Fitting a nanobody to a glutaredoxin-like protein

We start with a nanobody of 124 residues, seated against a glutaredoxin-like protein from Nakaseomyces and gripping it with both its CDR loops and its framework. The structures and binding effects here all come from computational prediction, and none from experiment.

The target sequence, possibly one domain of the protein: MRSCLPRRLIQTATTGVSKGGVKLTLFSKPQCGLCEEAKEIIEDVLESDAIPKHNISMNIVNINQLNNKKWWDLYCFDIPVLHIEKDNDKESLFKMMHRIDEDVLVDKIQTYLK

The starting nanobody: QVQLQESGGGLVQAGGSLRLSCAASGRTDDLDMMGWFRQAPGKEREFVAAVTIVDGRTYYADSVKGRFTISRDNAKNTVFLQMNSLKPEDTAVYYCAGQDDGYDLSYESERTYWGKGTQVTVSS

In silico complex, binder last:
Amino acid sequence: MRSCLPRRLIQTATTGVSKGGVKLTLFSKPQCGLCEEAKEIIEDVLESDAIPKHNISMNIVNINQLNNKKWWDLYCFDIPVLHIEKDNDKESLFKMMHRIDEDVLVDKIQTYLK
Amino acid sequence: QVQLQESGGGLVQAGGSLRLSCAASGRTDDLDMMGWFRQAPGKEREFVAAVTIVDGRTYYADSVKGRFTISRDNAKNTVFLQMNSLKPEDTAVYYCAGQDDGYDLSYESERTYWGKGTQVTVSS
């Protein structure tokens, strides 16, 4: 749920080389209850039968790390933030914030893997 | 629920100073951070400064570092933004924000609470 209009443009390096792959990036921090919940939901989705076990990468960014100030300034009051992207397609960025809706996550991954 | 009320905005000449206050009330025990954002006309809201509740660590946007100081009173219900060496580009509505730590998941609370904003206008 967006609270008051944060808009973010995120550039991420693509780690996969397979066309049709999906990259998940979770922006989080230590001692964050919703961040812990989001991680669990994502892990459960990735382990489920609805999601294939390949062509998906998952990355967690700790915004409290000194080299992540850009992400801290962007997301500090909005974490957890989840980016969902098709590999090599910058126009595909989809964001979820705060609480991760499992059904939306499943649907987005399936759509992007088509 | 947490309510945030800003005060201290106004009109000031470039080079001057202003001090903003934000009082938090309601269920403040679960707040882990408070801070300030600002929004100028026609621009997106941007981060200004934050302070963590437990250990008092402070964070600043590059555009204000060295000029603005965030602080809390010892009661931990009020945060302040001391704004020195003000420039016309600091003109904006300034919003107080409070962040919940997110551990009480049985409670339908907001992740972030926002004040209504206070206008700061810096004339050249």

Residues are numbered sequentially along each chain, without an antibody scheme. The nanobody's Met33, Phe37, Ala50, Ala97, Gln99 and Thr112 surround the target's Phe77. Its Phe47 and Tyr59 lie against target Trp72, and its Asp32 and Asp62 form salt bridges with target Lys29 and Lys69, respectively. CDR3 also runs along the target from Gln31 to Glu37. Each round changes the baseline, meaning the best nanobody so far.

We begin with methionine in place of Gln99, which rests on target Phe77 and hydrogen-bonds to target Lys29 and the Cys76 backbone. This is predicted to boost binding, and it becomes the baseline. Methionine gives up both hydrogen bonds but stays on the ring, which plausibly suits its greasy side chain. The nanobody's Arg111 also stops crowding the like charge of target Lys29.

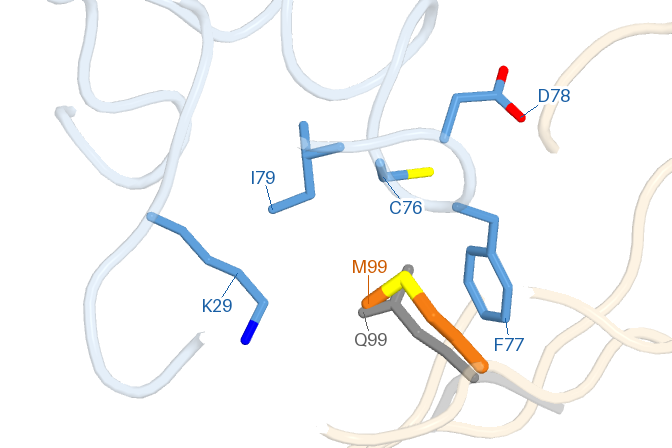
Methionine in place of Gln99 near target Lys29, Cys76 and Phe77, with the old side chain gray, the new one orange and the target blue. In every panel, a dashed line is a polar contact in that particular model; the text follows the consensus of the predictions, so the two can differ.

Round two puts serine in place of Glu108, which has no lasting contact with the target. Predicted affinity decreases, so the baseline stays. Serine only grazes target Arg99, while two backbone hydrogen bonds disappear: nanobody Gly102 to target Leu34, and nanobody Ser106 to target Arg99. The effect may travel through the shape of the loop.

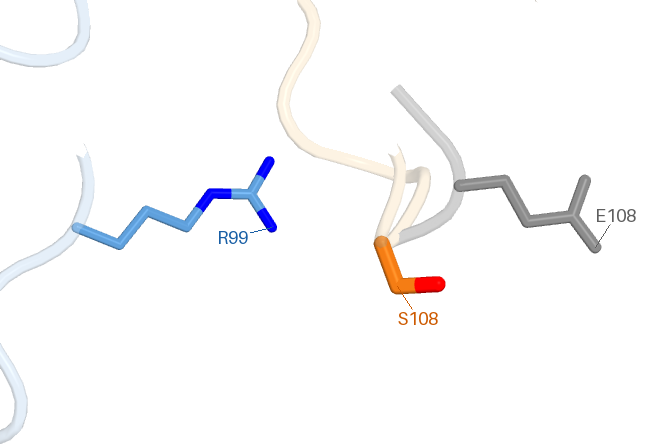
Serine in place of Glu108, with target Arg99.

Next come asparagine in place of Gly98 and tyrosine in place of Arg111. The glycine brushes target Phe77; the arginine lies against target Leu34 and His98 and hydrogen-bonds to the Ile79 backbone. Predicted affinity is far lower. The variant finds no reliable binding position, leaving no contacts to tell us which change is responsible.

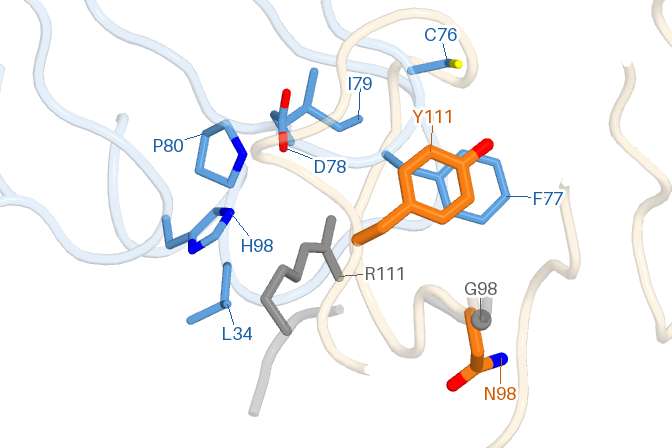
Asparagine in place of Gly98 and tyrosine in place of Arg111, laid onto the baseline pose near target Leu34, Phe77 and His98.

Round four tries leucine in place of Met33, which touches target Trp72 and Phe77, and arginine in place of Gly102, whose backbone bonds to target Leu34. The pair is predicted to diminish binding greatly. Leucine keeps both aromatic partners, but arginine makes no stable contact. Nanobody Asp101 gains a salt bridge to target Lys29 while losing its backbone bond to Gly33, and nanobody Tyr103 leaves target Gln31 and Cys32, suggesting a displaced CDR3.

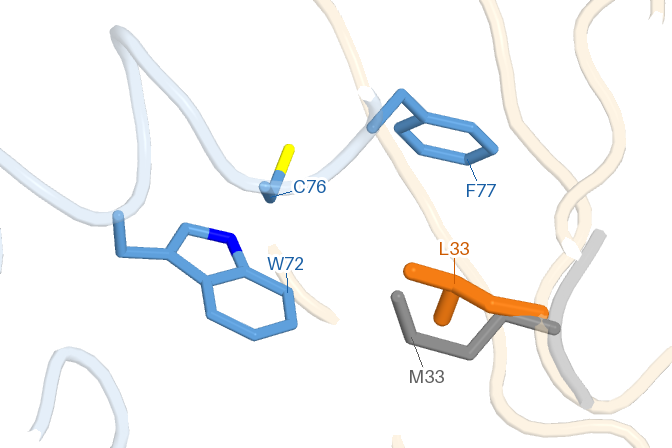
Leucine in place of Met33, with target Trp72, Cys76 and Phe77.

Now take proline in place of Arg111, the residue touching target Leu34, His98 and Ile79. Predicted affinity decreases sharply, and the complex cannot be modelled with confidence. Proline cannot donate arginine's hydrogen bond and it restricts the backbone, either of which might matter in this version of the loop.

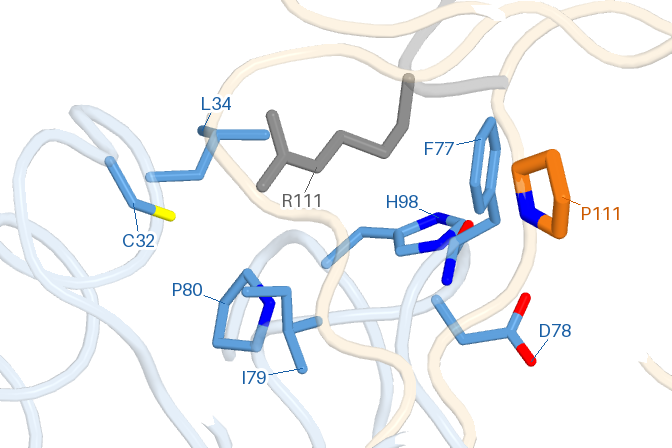
Proline in place of Arg111, laid onto the baseline pose near target Leu34, Ile79 and His98.

Round six isolates leucine in place of Met33, the neighbor of target Trp72 and Phe77. Predicted affinity is much lower. Leucine touches target Cys76 and Phe77 but misses Trp72, and CDR3 loses its Gly102 bond to target Leu34 and its Tyr103 contacts with target Glu36. A branched side chain may fit here less comfortably than slender, flexible methionine.

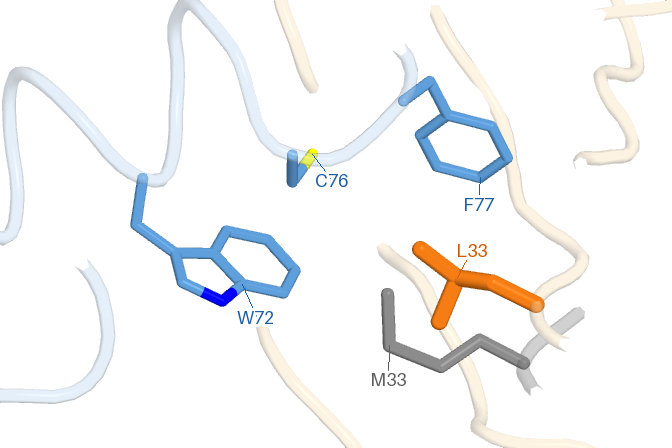
Leucine in place of Met33, beside target Trp72, Cys76 and Phe77.

In round seven we have histidine in place of Tyr103 and alanine in place of Ser106. The tyrosine covers target Gln31, Cys32, Gly33 and Glu36, hydrogen-bonding to the last; the serine's backbone bonds to target Arg99. Together they are predicted to diminish binding. Histidine just reaches target Gln31, and alanine holds nothing steadily. Nanobody Asp101 meets target Cys32 and takes over from Gly102 in bonding to Leu34, apparently without making up the loss.

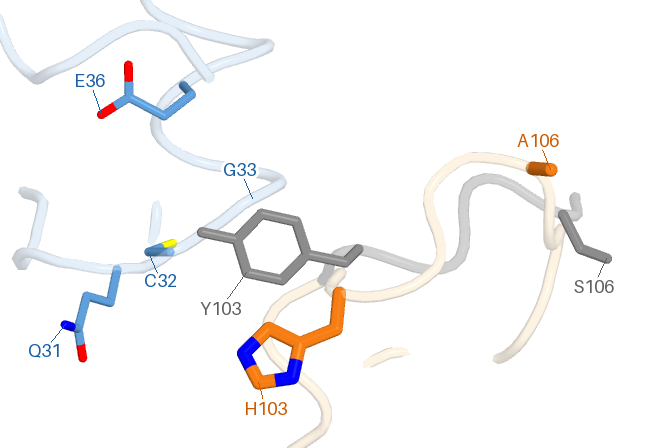
Histidine in place of Tyr103 and alanine in place of Ser106, with target Gln31, Cys32, Gly33 and Glu36.

Then we try valine in place of Tyr59, which lies on target Trp72, and valine in place of Tyr103, over target Gln31 to Gly33 and Glu36. Predicted affinity decreases steeply, and no dependable pose emerges. Shrinking two rings may remove too much contact, though their effects cannot be separated.

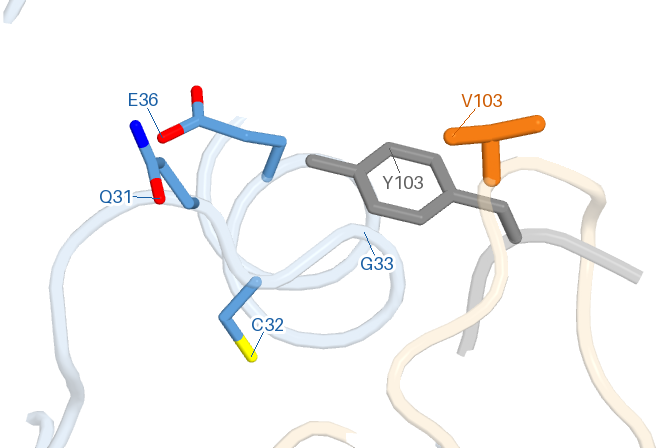
Valine in place of Tyr103, with target Gln31, Cys32, Gly33 and Glu36.

Round nine puts leucine in place of Tyr103 at that same patch. Predicted affinity is lower. Leucine only skims target Gly33, and the backbone bonds from nanobody Gly102 and Ser106 are lost. It seems to offer neither tyrosine's coverage nor a polar group in exchange.

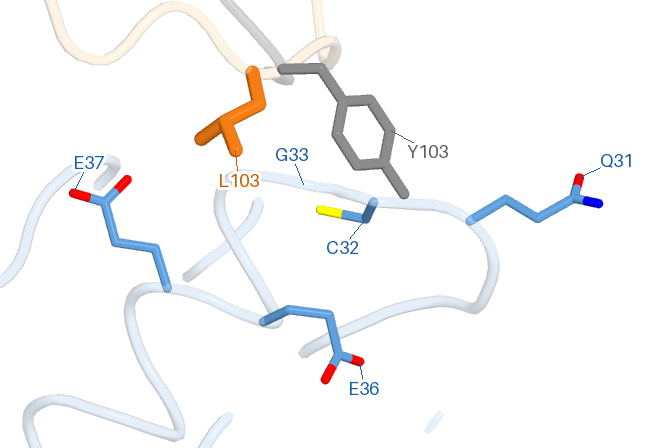
Leucine in place of Tyr103, near target Gln31, Gly33 and Glu36.

Round ten combines threonine in place of Met34, which grazes target Phe77, with phenylalanine in place of Tyr103, the hydrogen-bond partner of target Glu36. This is predicted to diminish binding substantially. Threonine still grazes the ring, and phenylalanine covers target Gln31 to Gly33, but the Glu36 contact and the bond from nanobody Gly102 are gone. The missing hydroxyl could matter, as could a disturbance from threonine within the nanobody.

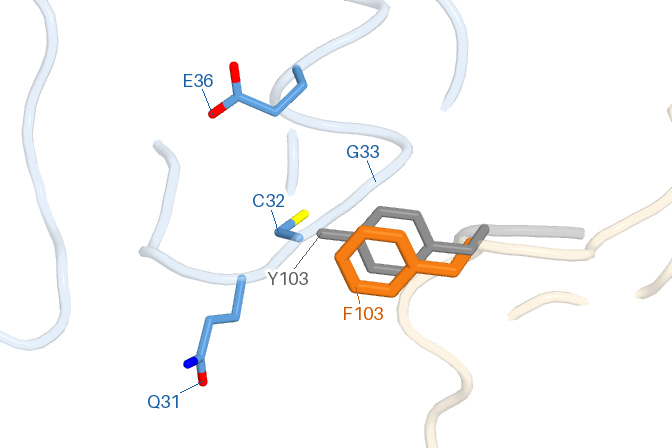
Phenylalanine in place of Tyr103, with target Gln31, Cys32, Gly33 and Glu36.

Next is glutamate in place of Asp32, the salt-bridge partner of target Lys29, with tyrosine in place of Arg111, beside target Leu34, Ile79 and His98. Predicted affinity is far lower, and the nanobody's placement becomes uncertain. Both variants carrying Tyr111 behave this way, which casts suspicion on the bulky ring without isolating it.

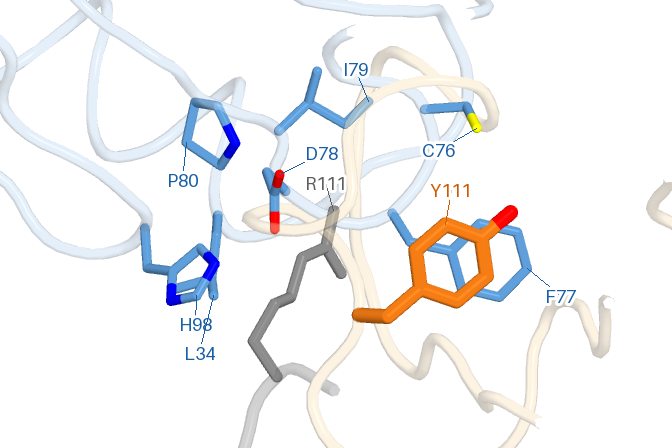
Tyrosine in place of Arg111, laid onto the baseline pose near target Leu34, Ile79 and His98.

Round twelve brings glycine in place of Ala50, which touches target Phe77, and aspartate in place of Leu105, which leans on target Leu34 and bonds through its backbone to target Arg99. Predicted affinity decreases greatly, with no trustworthy pose to inspect. Both changes remove nonpolar surface, a possible explanation.

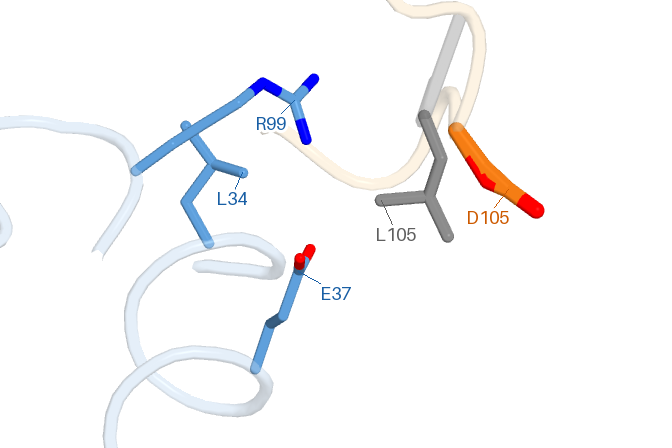
Aspartate in place of Leu105, with target Leu34, Glu37 and Arg99.

For round thirteen, take alanine in place of Gly35, at the edge of target Phe77, and histidine in place of Arg111, against target Leu34, Ile79 and His98. Predicted affinity is lower. Histidine keeps only Leu34, and nanobody Leu105 picks up target Glu37. Alanine reaches target Phe77, but nanobody Ala50 loses the ring and Thr112 loses its bond to that residue's backbone, so the added methyl may crowd the pocket.

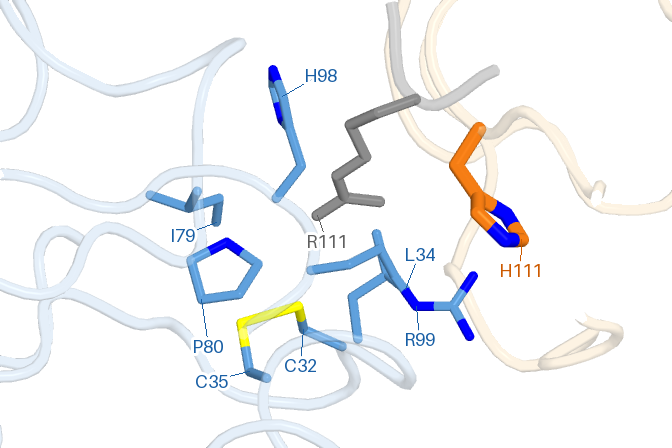
Histidine in place of Arg111, near target Leu34, Ile79 and His98.

Round fourteen pairs methionine in place of Gly102, backbone-bonded to target Leu34, with isoleucine in place of Arg111, which touches Leu34, Ile79 and His98. The combination is predicted to diminish binding severely. Isoleucine retains Leu34 and His98, but methionine finds no regular partner. Nanobody Asp32 releases target Lys29, and Tyr103 releases target Glu36. The loop may need glycine's backbone freedom at 102.

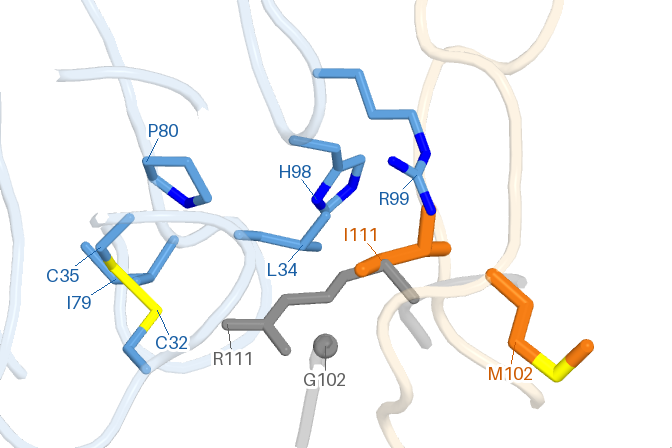
Isoleucine in place of Arg111 and methionine in place of Gly102, with target Leu34, Ile79 and His98.

Now consider arginine in place of Met99, on target Phe77, and asparagine in place of Tyr103, across target Gln31 to Gly33 and Glu36. Predicted affinity increases, and both changes enter the baseline. Arginine lies along target Phe77 and Ile79 and hydrogen-bonds to the target backbone there, despite the nearby positive Lys29. Asparagine bonds to the backbone of target Gln31 and Gly33.

The loop also trades partners. Nanobody Asp101 takes over target Lys29 from Asp32 and target Leu34 from Gly102, while Ser106 lets go of target Arg99 and the nanobody's Arg111 comes close to that positive residue. The new backbone bonds probably outweigh these costs, but neither change can claim the gain alone.

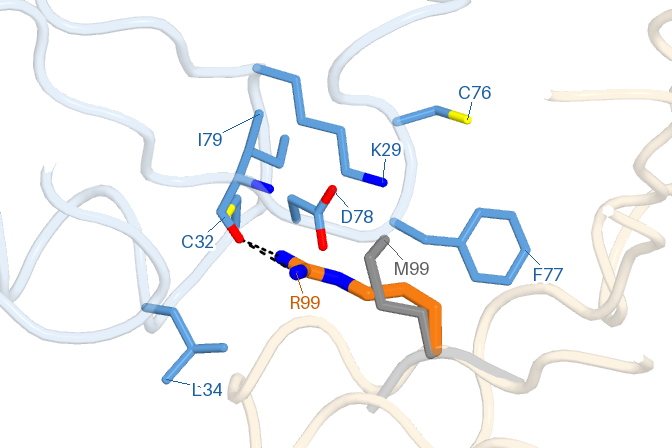
Arginine in place of Met99, near target Lys29, Phe77 and Ile79.

Round sixteen applies serine in place of Glu108, which has no persistent partner, and proline in place of Arg111, now touching target Leu34 near target Arg99. Predicted affinity is higher, and both are carried forward. Serine brushes target Arg99, while proline settles against Leu34 and His98 and removes the charge clash. Each change alone lowered predicted affinity on the earlier baseline, so context matters. Perhaps Arg111 is dispensable now that the nanobody's Arg99 bonds to target Ile79, or perhaps the two changes work together.

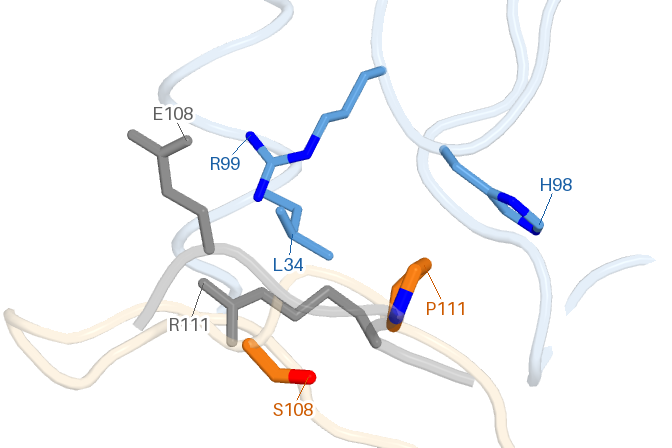
Proline in place of Arg111 and serine in place of Glu108, with target Leu34, His98 and Arg99.

On this baseline we try leucine in place of Met33, against target Trp72 and Phe77, and isoleucine in place of Arg57, which has no consistent contact. Predicted affinity decreases markedly. Leucine keeps both rings and isoleucine engages nothing, but nanobody Arg99 loses a hydrogen bond to the target's Phe77 backbone. That hints at a shifted pocket, though it hardly explains so large a drop.

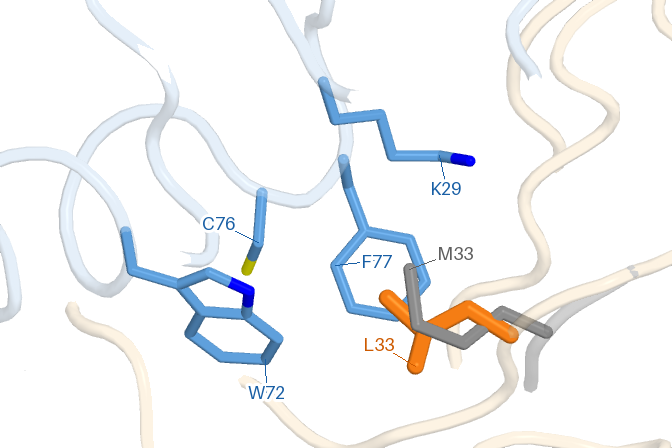
Leucine in place of Met33, with target Lys29, Trp72, Cys76 and Phe77.

Round eighteen uses phenylalanine in place of Asp29 and glycine in place of Ser109, neither of which touches the target steadily. Predicted affinity is essentially unchanged, and the baseline stands. Phenylalanine gains no partner and glycine only grazes target Arg99, consistent with both lying outside the main interface.

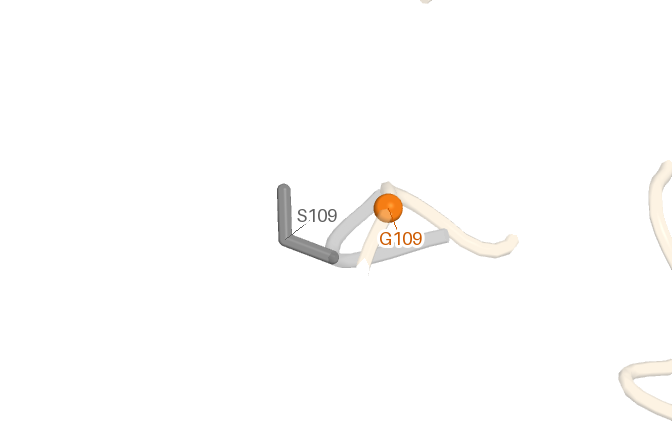
Glycine in place of Ser109, with no target residue near enough to draw.

Round nineteen joins leucine in place of Met33, on target Trp72 and Phe77, with glycine in place of Ser109, which lacks a stable contact. Predicted affinity is far lower, and no convincing pose is found. The glycine was tolerated in the previous pairing, so leucine is the likelier cause.

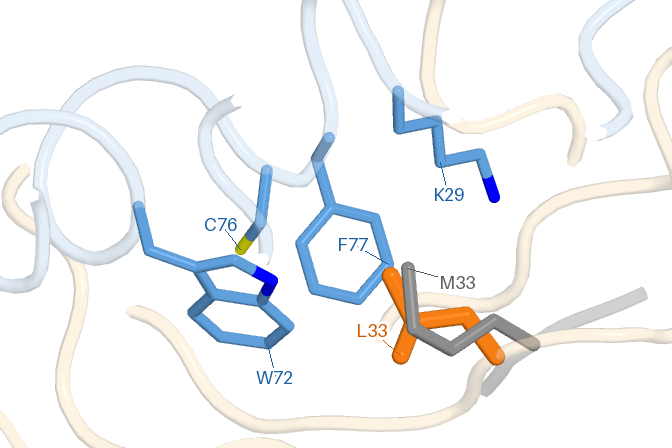
Leucine in place of Met33, near target Trp72, Cys76 and Phe77.

The best design overall comes from round sixteen and carries Arg99, Asn103, Ser108 and Pro111. Its interface is confidently modelled, and its predicted affinity is far higher than at the start.

Its sequence is: QVQLQESGGGLVQAGGSLRLSCAASGRTDDLDMMGWFRQAPGKEREFVAAVTIVDGRTYYADSVKGRFTISRDNAKNTVFLQMNSLKPEDTAVYYCAGRDDGNDLSYSSEPTYWGKGTQVTVSS

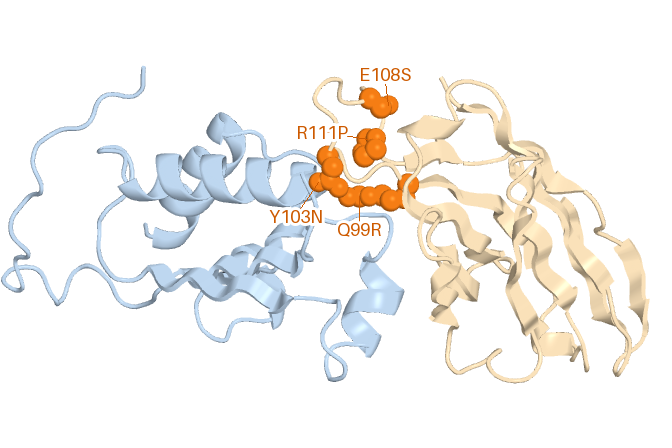
The whole final complex, with the target pale blue, the nanobody pale orange and the side chains that differ from the start as orange spheres.

What does this target want from a binder? The predictions favor a close-fitting pocket for its Phe77, built from nanobody Met33, Phe37, Ala50, Ala97, Arg99 and Thr112. They favor keeping the aromatic Phe47 and Tyr59 against target Trp72, and the acidic Asp62 and Asp101 opposite target Lys69 and Lys29.

They also favor hydrogen bonds to the target's exposed backbone: from nanobody Arg99 and Thr112 around Phe77 and Ile79, and from Asp101 and Asn103 between Gln31 and Leu34. Compact, uncharged proline at nanobody position 111 suits target Leu34 and His98, but is favored only in company with Arg99, Asn103 and Ser108.

The clearest thing to avoid is leucine at nanobody position 33, since every variant carrying it has much lower predicted affinity. The predictions also discourage nonpolar replacements at 103 and, on evidence from paired changes only, large side chains at 102 and aromatic rings at 111.